# Changing an antibody's side chains against an acyl-CoA thioester hydrolase

The target is an acyl-CoA thioester hydrolase from Actinomycetota, possibly just one domain of it.

Target sequence: MPAVWSAPVRFVECDQQGVAFNAHYLTWADEAVNAWWVAAGVPYGALAAWGVEYYVKATALDWSSSARYGDTVEVDAELAQLGRTSLTLALTVRVGERVCCTVRTTYVATAGGRPVPWPDEVRELVSAG

Starting antibody Fv, with each chain numbered sequentially: VH: EVQLVQSGAEVKKPGASVKVSCKASGYTMKFQYLYWVRQAPGQGLEWIGEIKMNDDEINFNEKFKSRATLTVDTSTSTAYLELSSLRSEDTAVYYCARVGLSMYWGQGTLVTVSS VL: DIQMTQSPSSLSASVGDRVTITCKASQNVIPGYAWFQQKPGKAPKGLIRSAGLRFSGVPSRFSGSGSGTDFTLTISSLQPEDFATYYCQQDIYVPDTFGQGTKVEIK

This is the structural model for those sequences.
Amino acid sequence: MPAVWSAPVRFVECDQQGVAFNAHYLTWADEAVNAWWVAAGVPYGALAAWGVEYYVKATALDWSSSARYGDTVEVDAELAQLGRTSLTLALTVRVGERVCCTVRTTYVATAGGRPVPWPDEVRELVSAG
Amino acid sequence: EVQLVQSGAEVKKPGASVKVSCKASGYTMKFQYLYWVRQAPGQGLEWIGEIKMNDDEINFNEKFKSRATLTVDTSTSTAYLELSSLRSEDTAVYYCARVGLSMYWGQGTLVTVSS
Amino acid sequence: DIQMTQSPSSLSASVGDRVTITCKASQNVIPGYAWFQQKPGKAPKGLIRSAGLRFSGVPSRFSGSGSGTDFTLTISSLQPEDFATYYCQQDIYVPDTFGQGTKVEIK
């Protein structure tokens, strides 16, 4: 299955051993999340039309191998759960078929600082496919 | 196109139960809510509850919680509302509905409760 | 439960008139409000949802606006097919609740 985002590992992203610093996995995951929303038809800022924002509630990362300078990382994204006010994406950062990091991020829909249900229109869009 | 097709009209006696079906076609059931609403003759709309089609999440109007059961059979894409201990004030048209980019309603099921 | 109070309960109007219906919620329901149209013997039809968005296929003469507790449905130029009963709804708080309806009749 095609990745929603990919990029080469930059020299500046690595330690002296050529190993990517752990913090960049969050950046790569965030880029993939943006790409996932765009692919669903909800590009940046579009949720405002429904009067809704979202915030990160939690992120968990689990590393199983390293990405290195010269690698191309690819990030897969999948909708893991969609509750009344929460949405969880499962992301896989990989080099080829080798899994480097799995990321689970939970978002909460909000309006005026309070949790609100995801609009049913958004629920339909992100569930398509 | 999304279609919601409900079972036919029912006549019941007080104290009985009724089970209304709502067969869905033309949409993905995963992560979607199906809503149940009723309308007594000459009255407005009353929300009964909702069921998330893929994981049994149910939210009820507390008024109905003790007497209503919401279920889904994913193999047939059919949702069910069962209402027990019927009374004459339960006489209404019962609708299923699904909201997304468009609003989709079933055609309604008249349930008449009379002795 | 959130009370949704519509005003007026009925009105008479002519084709071409601008019609305004209001709905007041007992507490802030933004962005989870909606407007529905219902003709006799038919299921309701969605018009406006969320912060004033029209459902797909709804004519542009229908518009919604509002803040926290006060919401308005406007029909800018009434058409023959618009004579119906209109309901407001909130769906932020369980249970979802509806206004009592506003019947729009031909004058």

All structures and outcomes here are computed predictions, and none has been tested in the lab.

1. Q: What do heavy G100R and light N28W do to the starting design? A: Predicted binding is weaker. Heavy Arg100 forms a salt bridge with target Asp120 but brings its positive charge near target Arg123. Light Trp28 reaches target Ala111, Arg114 and Val116. Meanwhile, heavy Tyr35 and Leu101 lose their hydrogen bonds to target Asp120 and Glu124, suggesting that the added bulk disturbs its neighbours. The starting design remains the running best.

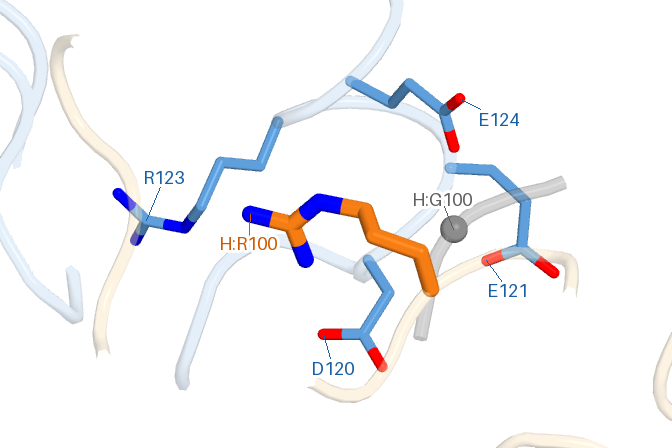
Heavy G100R near target Asp120, Glu121, Arg123 and Glu124, with the old side chain gray, the new one orange and the target's residues blue. Here and below, any dashes link polar atoms that lie close in one sampled model; the text counts only contacts that most of the models share.

2. Q: How does a mutant with heavy N59D and light S50D fare? A: Computed binding goes down sharply, and the mutant's position on the target is uncertain. Light Ser50 had rested against target Trp50, while heavy Asn59 only grazed target Arg84. A negative charge may be unwelcome beside that tryptophan and the nearby acidic residues, but no reliable structure supports the idea. Neither change is kept.

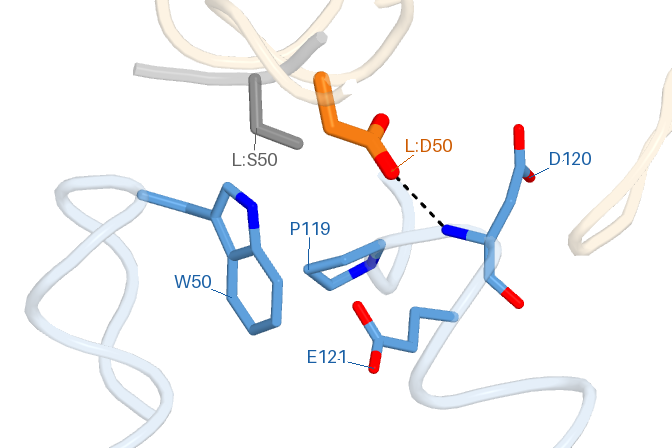
Light S50D with target Trp50, Pro119, Asp120 and Glu121.

3. Q: What happens with light I30Y and light I92V? A: The modelled interaction gets stronger. Light Tyr30 retains the backbone hydrogen bond to target Arg114, and light Val92 retains both its backbone bond to target Arg84 and its contact with target Val116. The gains lie nearby, where light Val94 now leans on target Arg84 and light Asp96 forms a salt bridge with it. The loop may sit better, though the contacts don't show which change is responsible. Both enter the running best.

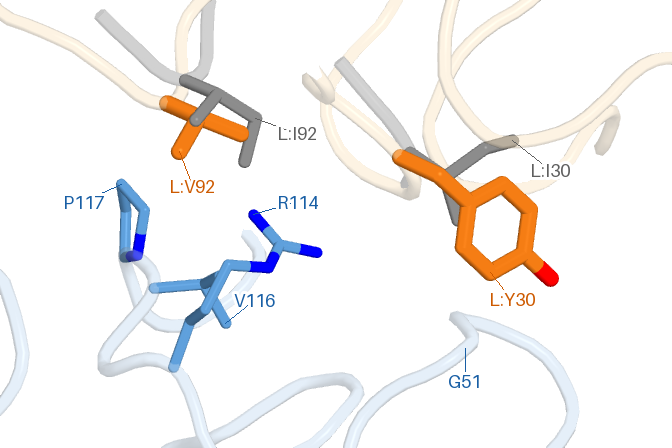
Light I92V and I30Y with target Gly51, Arg114, Val116 and Pro117.

4. Q: What is the effect of light N28Y, L53V and D91A? A: Predicted binding is much weaker. Light Tyr28 hardly reaches target Arg114, and the shorter light Val53 loses most of leucine's contact with target Trp50. Light Ala91 keeps the backbone bond to target Arg84 and removes a negative charge near target Asp120. That relief looks helpful, but the aspartate may also have complemented the arginine's charge. The running best stays.

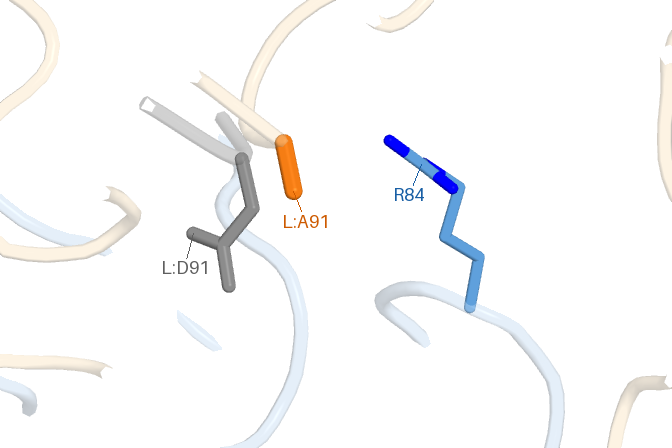
Light D91A beside target Arg84.

5. Q: What comes of heavy K52N with light G32Y? A: These changes are predicted to strengthen binding. Heavy Asn52 makes the same hydrogen bond to the backbone of target Leu82 that lysine did, without the charge. Light Gly32 had no lasting contact, whereas tyrosine lies against target Val116 and Pro117 and hydrogen-bonds to the proline's backbone. Filling that space plausibly helps, although the changes are not tested separately. This mutant becomes the running best.

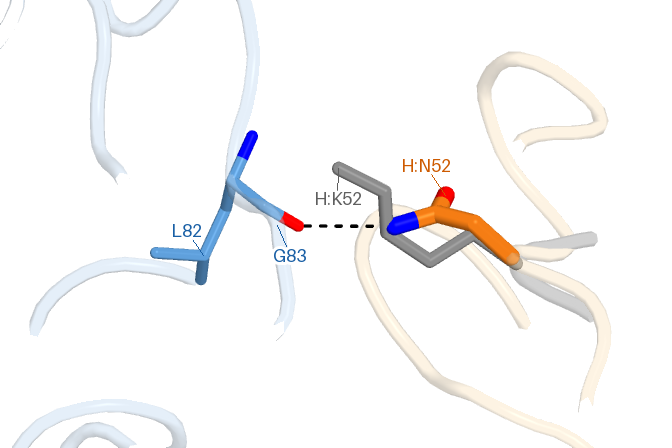
Heavy K52N near target Leu82 and Gly83, with the old binder laid onto the new pose.

6. Q: How do heavy N59W and light V92W affect the design? A: The modelled interaction gets far weaker. Heavy Trp59 presses against target Arg84, which asparagine scarcely met. Light Trp92 keeps contact with target Val116 but trades Pro117 for Ala111. Large rings can add contact area while fitting poorly, and crowding is a possible explanation here. Both changes are dropped.

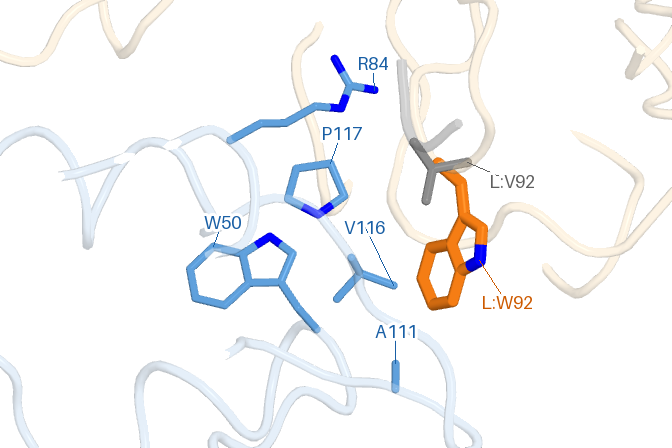
Light V92W with target Trp50, Arg84, Ala111, Val116 and Pro117.

7. Q: What do heavy L101H and light Y32R bring? A: Computed binding falls steeply. Heavy His101 still meets target Glu121 and Glu124 but loses leucine's contact with target Asp120. Light Arg32 touches target Pro117, without tyrosine's hydrogen bond or its contact with target Val116. A flexible, charged side chain probably covers this nonpolar patch less well than a ring. The running best is unchanged.

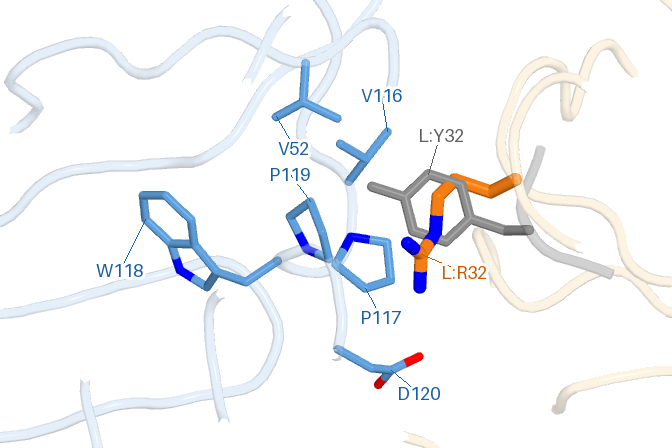
Light Y32R with target Val52, Val116, Pro117, Trp118, Pro119 and Asp120.

8. Q: What happens with heavy Y33V and light Y32T? A: A much weaker interaction is predicted. Heavy Tyr33 spanned target Gly83, Arg84 and Arg123 and hydrogen-bonded to the Arg84 backbone, while valine reaches only Arg123. Light Thr32 makes no lasting contact, and light Val92 also loses target Val116 and Pro117. These short side chains seem to leave gaps that new hydrogen bonds elsewhere cannot offset. The running best keeps its tyrosines.

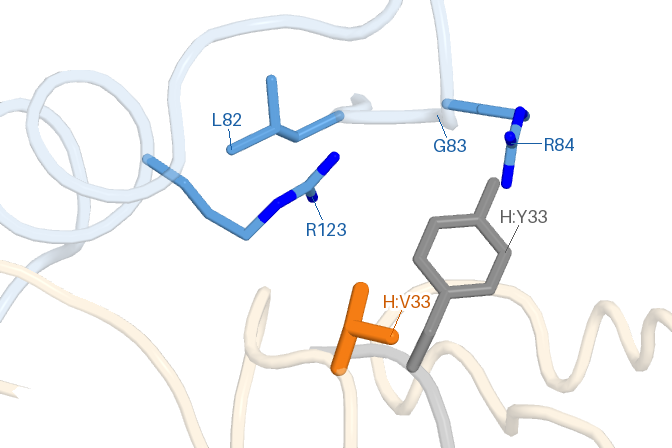
Heavy Y33V with target Leu82, Gly83, Arg84 and Arg123.

9. Q: How does light Y32F paired with light D96G fare? A: Predicted binding is weaker. Light Phe32 still covers target Val116 and Pro117, but has no hydroxyl to bond with the proline's backbone. Light Gly96 gives up the salt bridge to target Arg84, although light Asp91 forms one instead. Either loss could account for the result. Neither change carries forward.

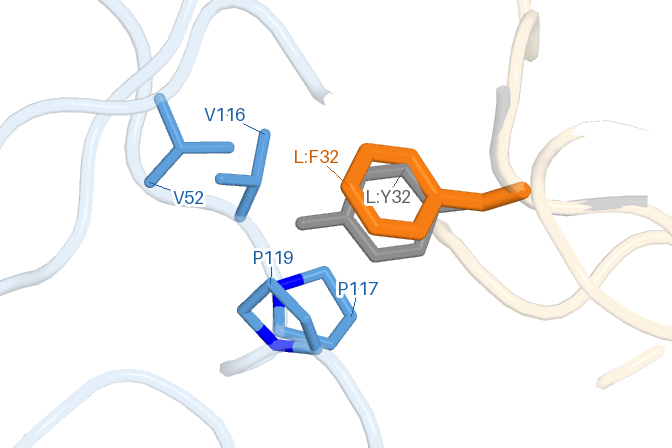
Light Y32F with target Val52, Val116, Pro117 and Pro119.

10. Q: What is the effect of light Q27L and light Y32I? A: The pair is predicted to weaken binding. Light Leu27 cannot make glutamine's hydrogen bond to target Arg114, and light Tyr93 loses its packing against that arginine too. Light Ile32 merely brushes target Val52 and Pro117, so being hydrophobic seems insufficient without tyrosine's reach. The running best stands.

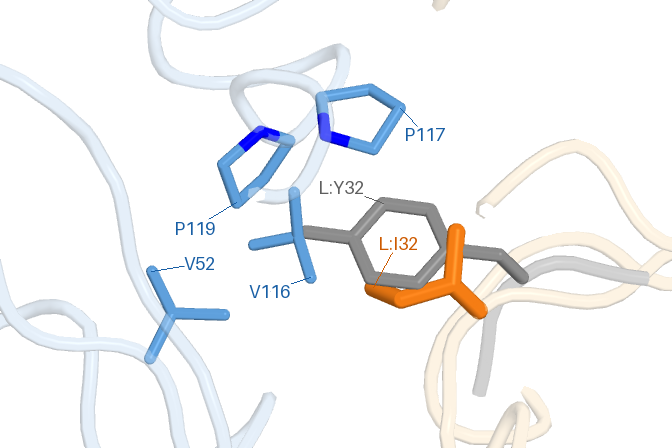
Light Y32I with target Val52, Val116, Pro117 and Pro119.

11. Q: What do heavy G100H and heavy L101S do? A: Computed binding goes down. Heavy His100 gains contact with target Glu124, and heavy Ser101 hydrogen-bonds to it through its own backbone. However, leucine's packing across target Asp120, Glu121 and Glu124 disappears. Acidic side chains have nonpolar stems, and leucine may be useful because it covers them. The mutant is set aside.

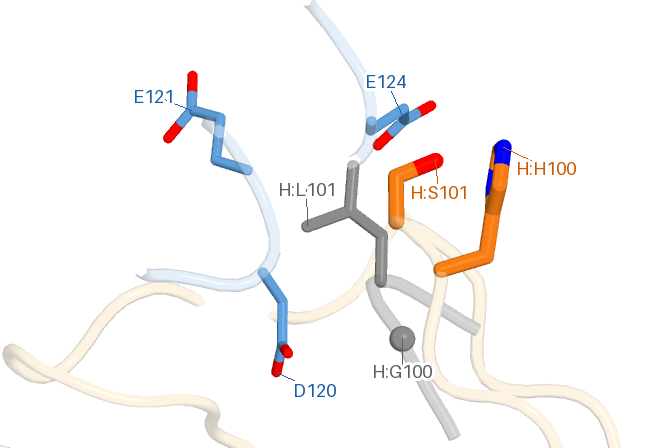
Heavy L101S and G100H with target Asp120, Glu121 and Glu124.

12. Q: What comes of heavy N59V, heavy R98L and light V94A? A: The modelled interaction gets much weaker, with no dependable placement on the target. Heavy Leu98 cannot form arginine's salt bridge with target Glu124, and light Ala94 offers less surface than the valine that touched target Arg84. Heavy Asn59 had little contact to lose. The missing charge is a plausible cause, but the uncertain structure leaves that open. None of these changes is kept.

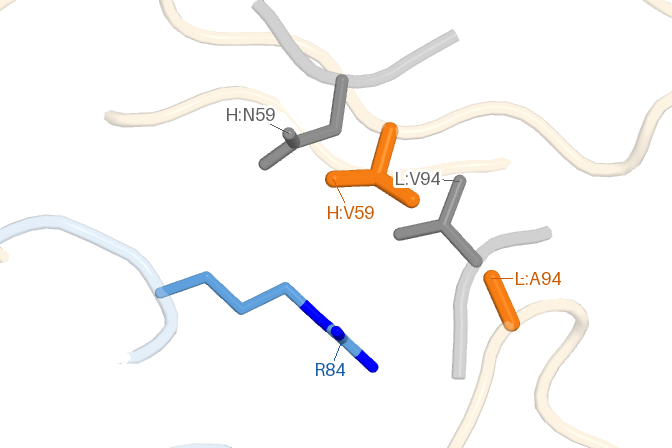
Light V94A and heavy N59V near target Arg84.

13. Q: How do heavy Y27W, Q32F and Y33F affect the design? A: Computed binding goes up. Heavy Phe32 lies across target Arg123, Glu124 and Ser127, which glutamine only skimmed. Heavy Phe33 keeps tyrosine's packing, though not its hydrogen bond, and heavy position 27 stays out of steady contact. Heavy Asn54 also gains a hydrogen bond to the backbone of target Ala80, and the heavy Leu101 backbone gains one to target Glu124. Better coverage of the target helix is a likely reason, though no change is isolated. All three join the running best.

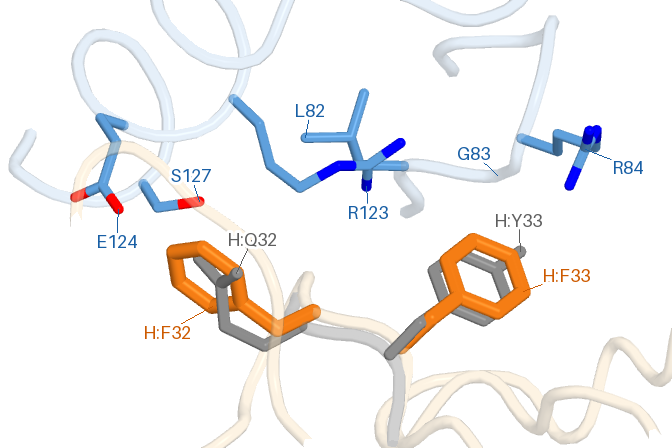
Heavy Y33F and Q32F with target Leu82, Gly83, Arg84, Arg123, Glu124 and Ser127.

14. Q: What happens with heavy F32L and heavy G100R? A: Predicted binding weakens greatly. Heavy Leu32 loses the ring's contacts with the target helix. Heavy Arg100 again pairs with target Asp120 and again approaches a positive charge, this time target Arg84. Target Glu124 loses its salt bridge with heavy Arg98 and its hydrogen bond with heavy Leu101. As in the first mutant, the new ion pair may come at the expense of established contacts. The running best stays.

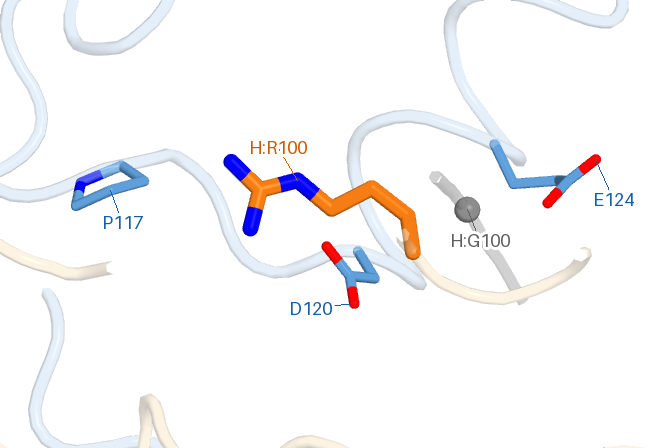
Heavy G100R with target Pro117, Asp120 and Glu124.

15. Q: How does a mutant with heavy N54W and light Y93E fare? A: The modelled interaction gets weaker. Heavy Trp54 forfeits asparagine's hydrogen bond to the backbone of target Ala80 and finds no steady replacement. Light Glu93 forms a salt bridge with target Arg114, where tyrosine provided both packing and a hydrogen bond. Opposite charges need not outperform a ring that lies along an arginine, though the heavy-chain loss could also explain the result. Both changes are dropped.

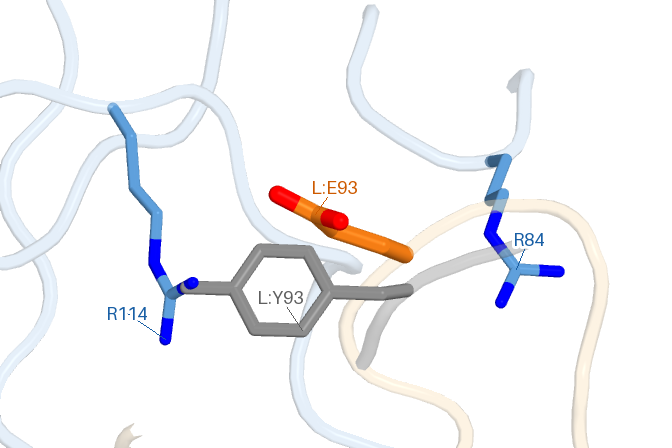
Light Y93E with target Arg84 and Arg114.

16. Q: What is the effect of heavy F33Y, heavy E57Y and light L53R? A: Computed binding drops by a large margin. Heavy Tyr33 adds hydrogen bonds to target Arg123 and the backbone of target Leu82 and Gly83. Heavy Tyr57 keeps glutamate's contacts and adds target Gln81, while light Arg53 forms a salt bridge with target Glu121. These gains do not explain the outcome. One clue is that heavy Phe31 and Phe32 lose interactions with target Arg123, which may reflect a poorer fit against the helix. The running best is unchanged.

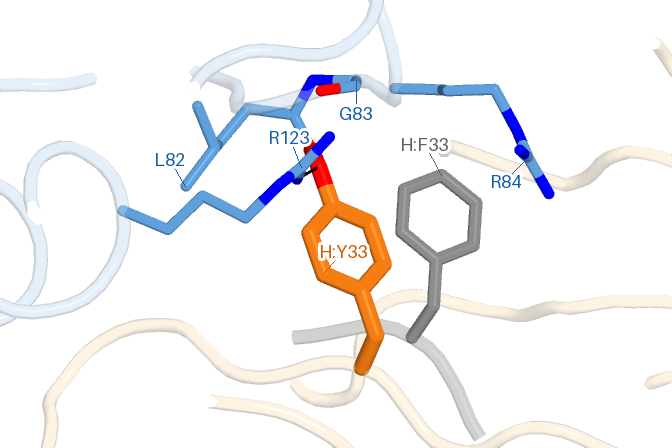
Heavy F33Y with target Leu82, Gly83, Arg84 and Arg123.

17. Q: What do heavy K30N and heavy E50W do? A: They are predicted to weaken binding severely, and the arrangement of the complex is unreliable. Heavy Lys30 had only a faint contact with target Ser127, but heavy Glu50 formed a salt bridge with target Arg84. Replacing that acid with a bulky neutral ring is the likelier cause, though this remains an inference. Neither change is kept.

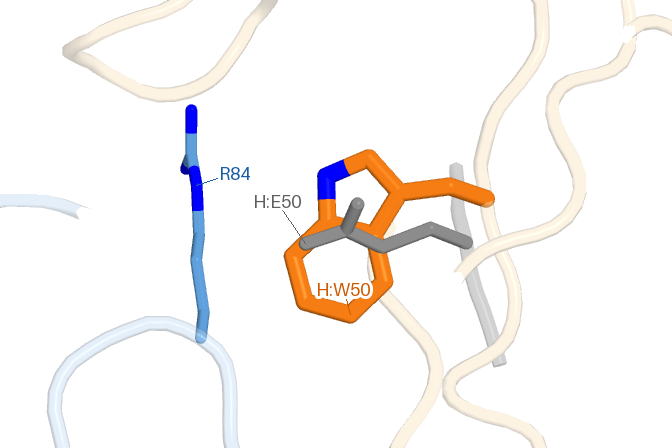
Heavy E50W beside target Arg84.

The overall best is mutant 13, which carries heavy Y27W, Q32F, Y33F and K52N with light I30Y, G32Y and I92V. Its predicted binding is much stronger than the starting design's, and its interface is modelled with confidence.

Final sequence: VH: EVQLVQSGAEVKKPGASVKVSCKASGWTMKFFFLYWVRQAPGQGLEWIGEINMNDDEINFNEKFKSRATLTVDTSTSTAYLELSSLRSEDTAVYYCARVGLSMYWGQGTLVTVSS VL: DIQMTQSPSSLSASVGDRVTITCKASQNVYPYYAWFQQKPGKAPKGLIRSAGLRFSGVPSRFSGSGSGTDFTLTISSLQPEDFATYYCQQDVYVPDTFGQGTKVEIK

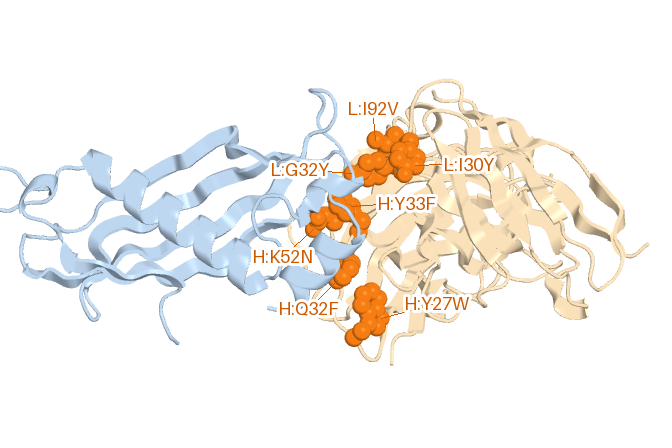
The whole final complex, with the target pale blue, the antibody pale orange and the side chains that differ from the start as orange spheres.

So what does this target want from a binder? The predictions favor aromatic rings at heavy positions 31 to 33, covering the target's Leu79 to Arg84 stretch and the helix face bearing Arg123, Glu124 and Ser127. Beside them, heavy Leu101 covers the target's acidic helix residues, while heavy Asn52 and Asn54 supply small polar groups for the target's backbone. At target Val116 and Pro117, the predictions favor tyrosine at light 32, with its ring and hydroxyl, and a compact valine at light 92. Light Tyr93 suits target Arg114, and light Pro31 and Ala51 meet target Trp50.

The favored charges are acids at heavy 50 and light 96 for target Arg84, with arginines at heavy 98 and light 49 for target Glu124 and Glu121. Because every mutant combines changes, the warnings are tentative. The predictions argue against large side chains at heavy 100, tryptophan at light 92, shrinking the rings at heavy 32, heavy 33 or light 32, and removing the charged partners of target Arg84 and Glu124. They give little support to adding a salt bridge or extra bulk when existing contacts are lost in the exchange.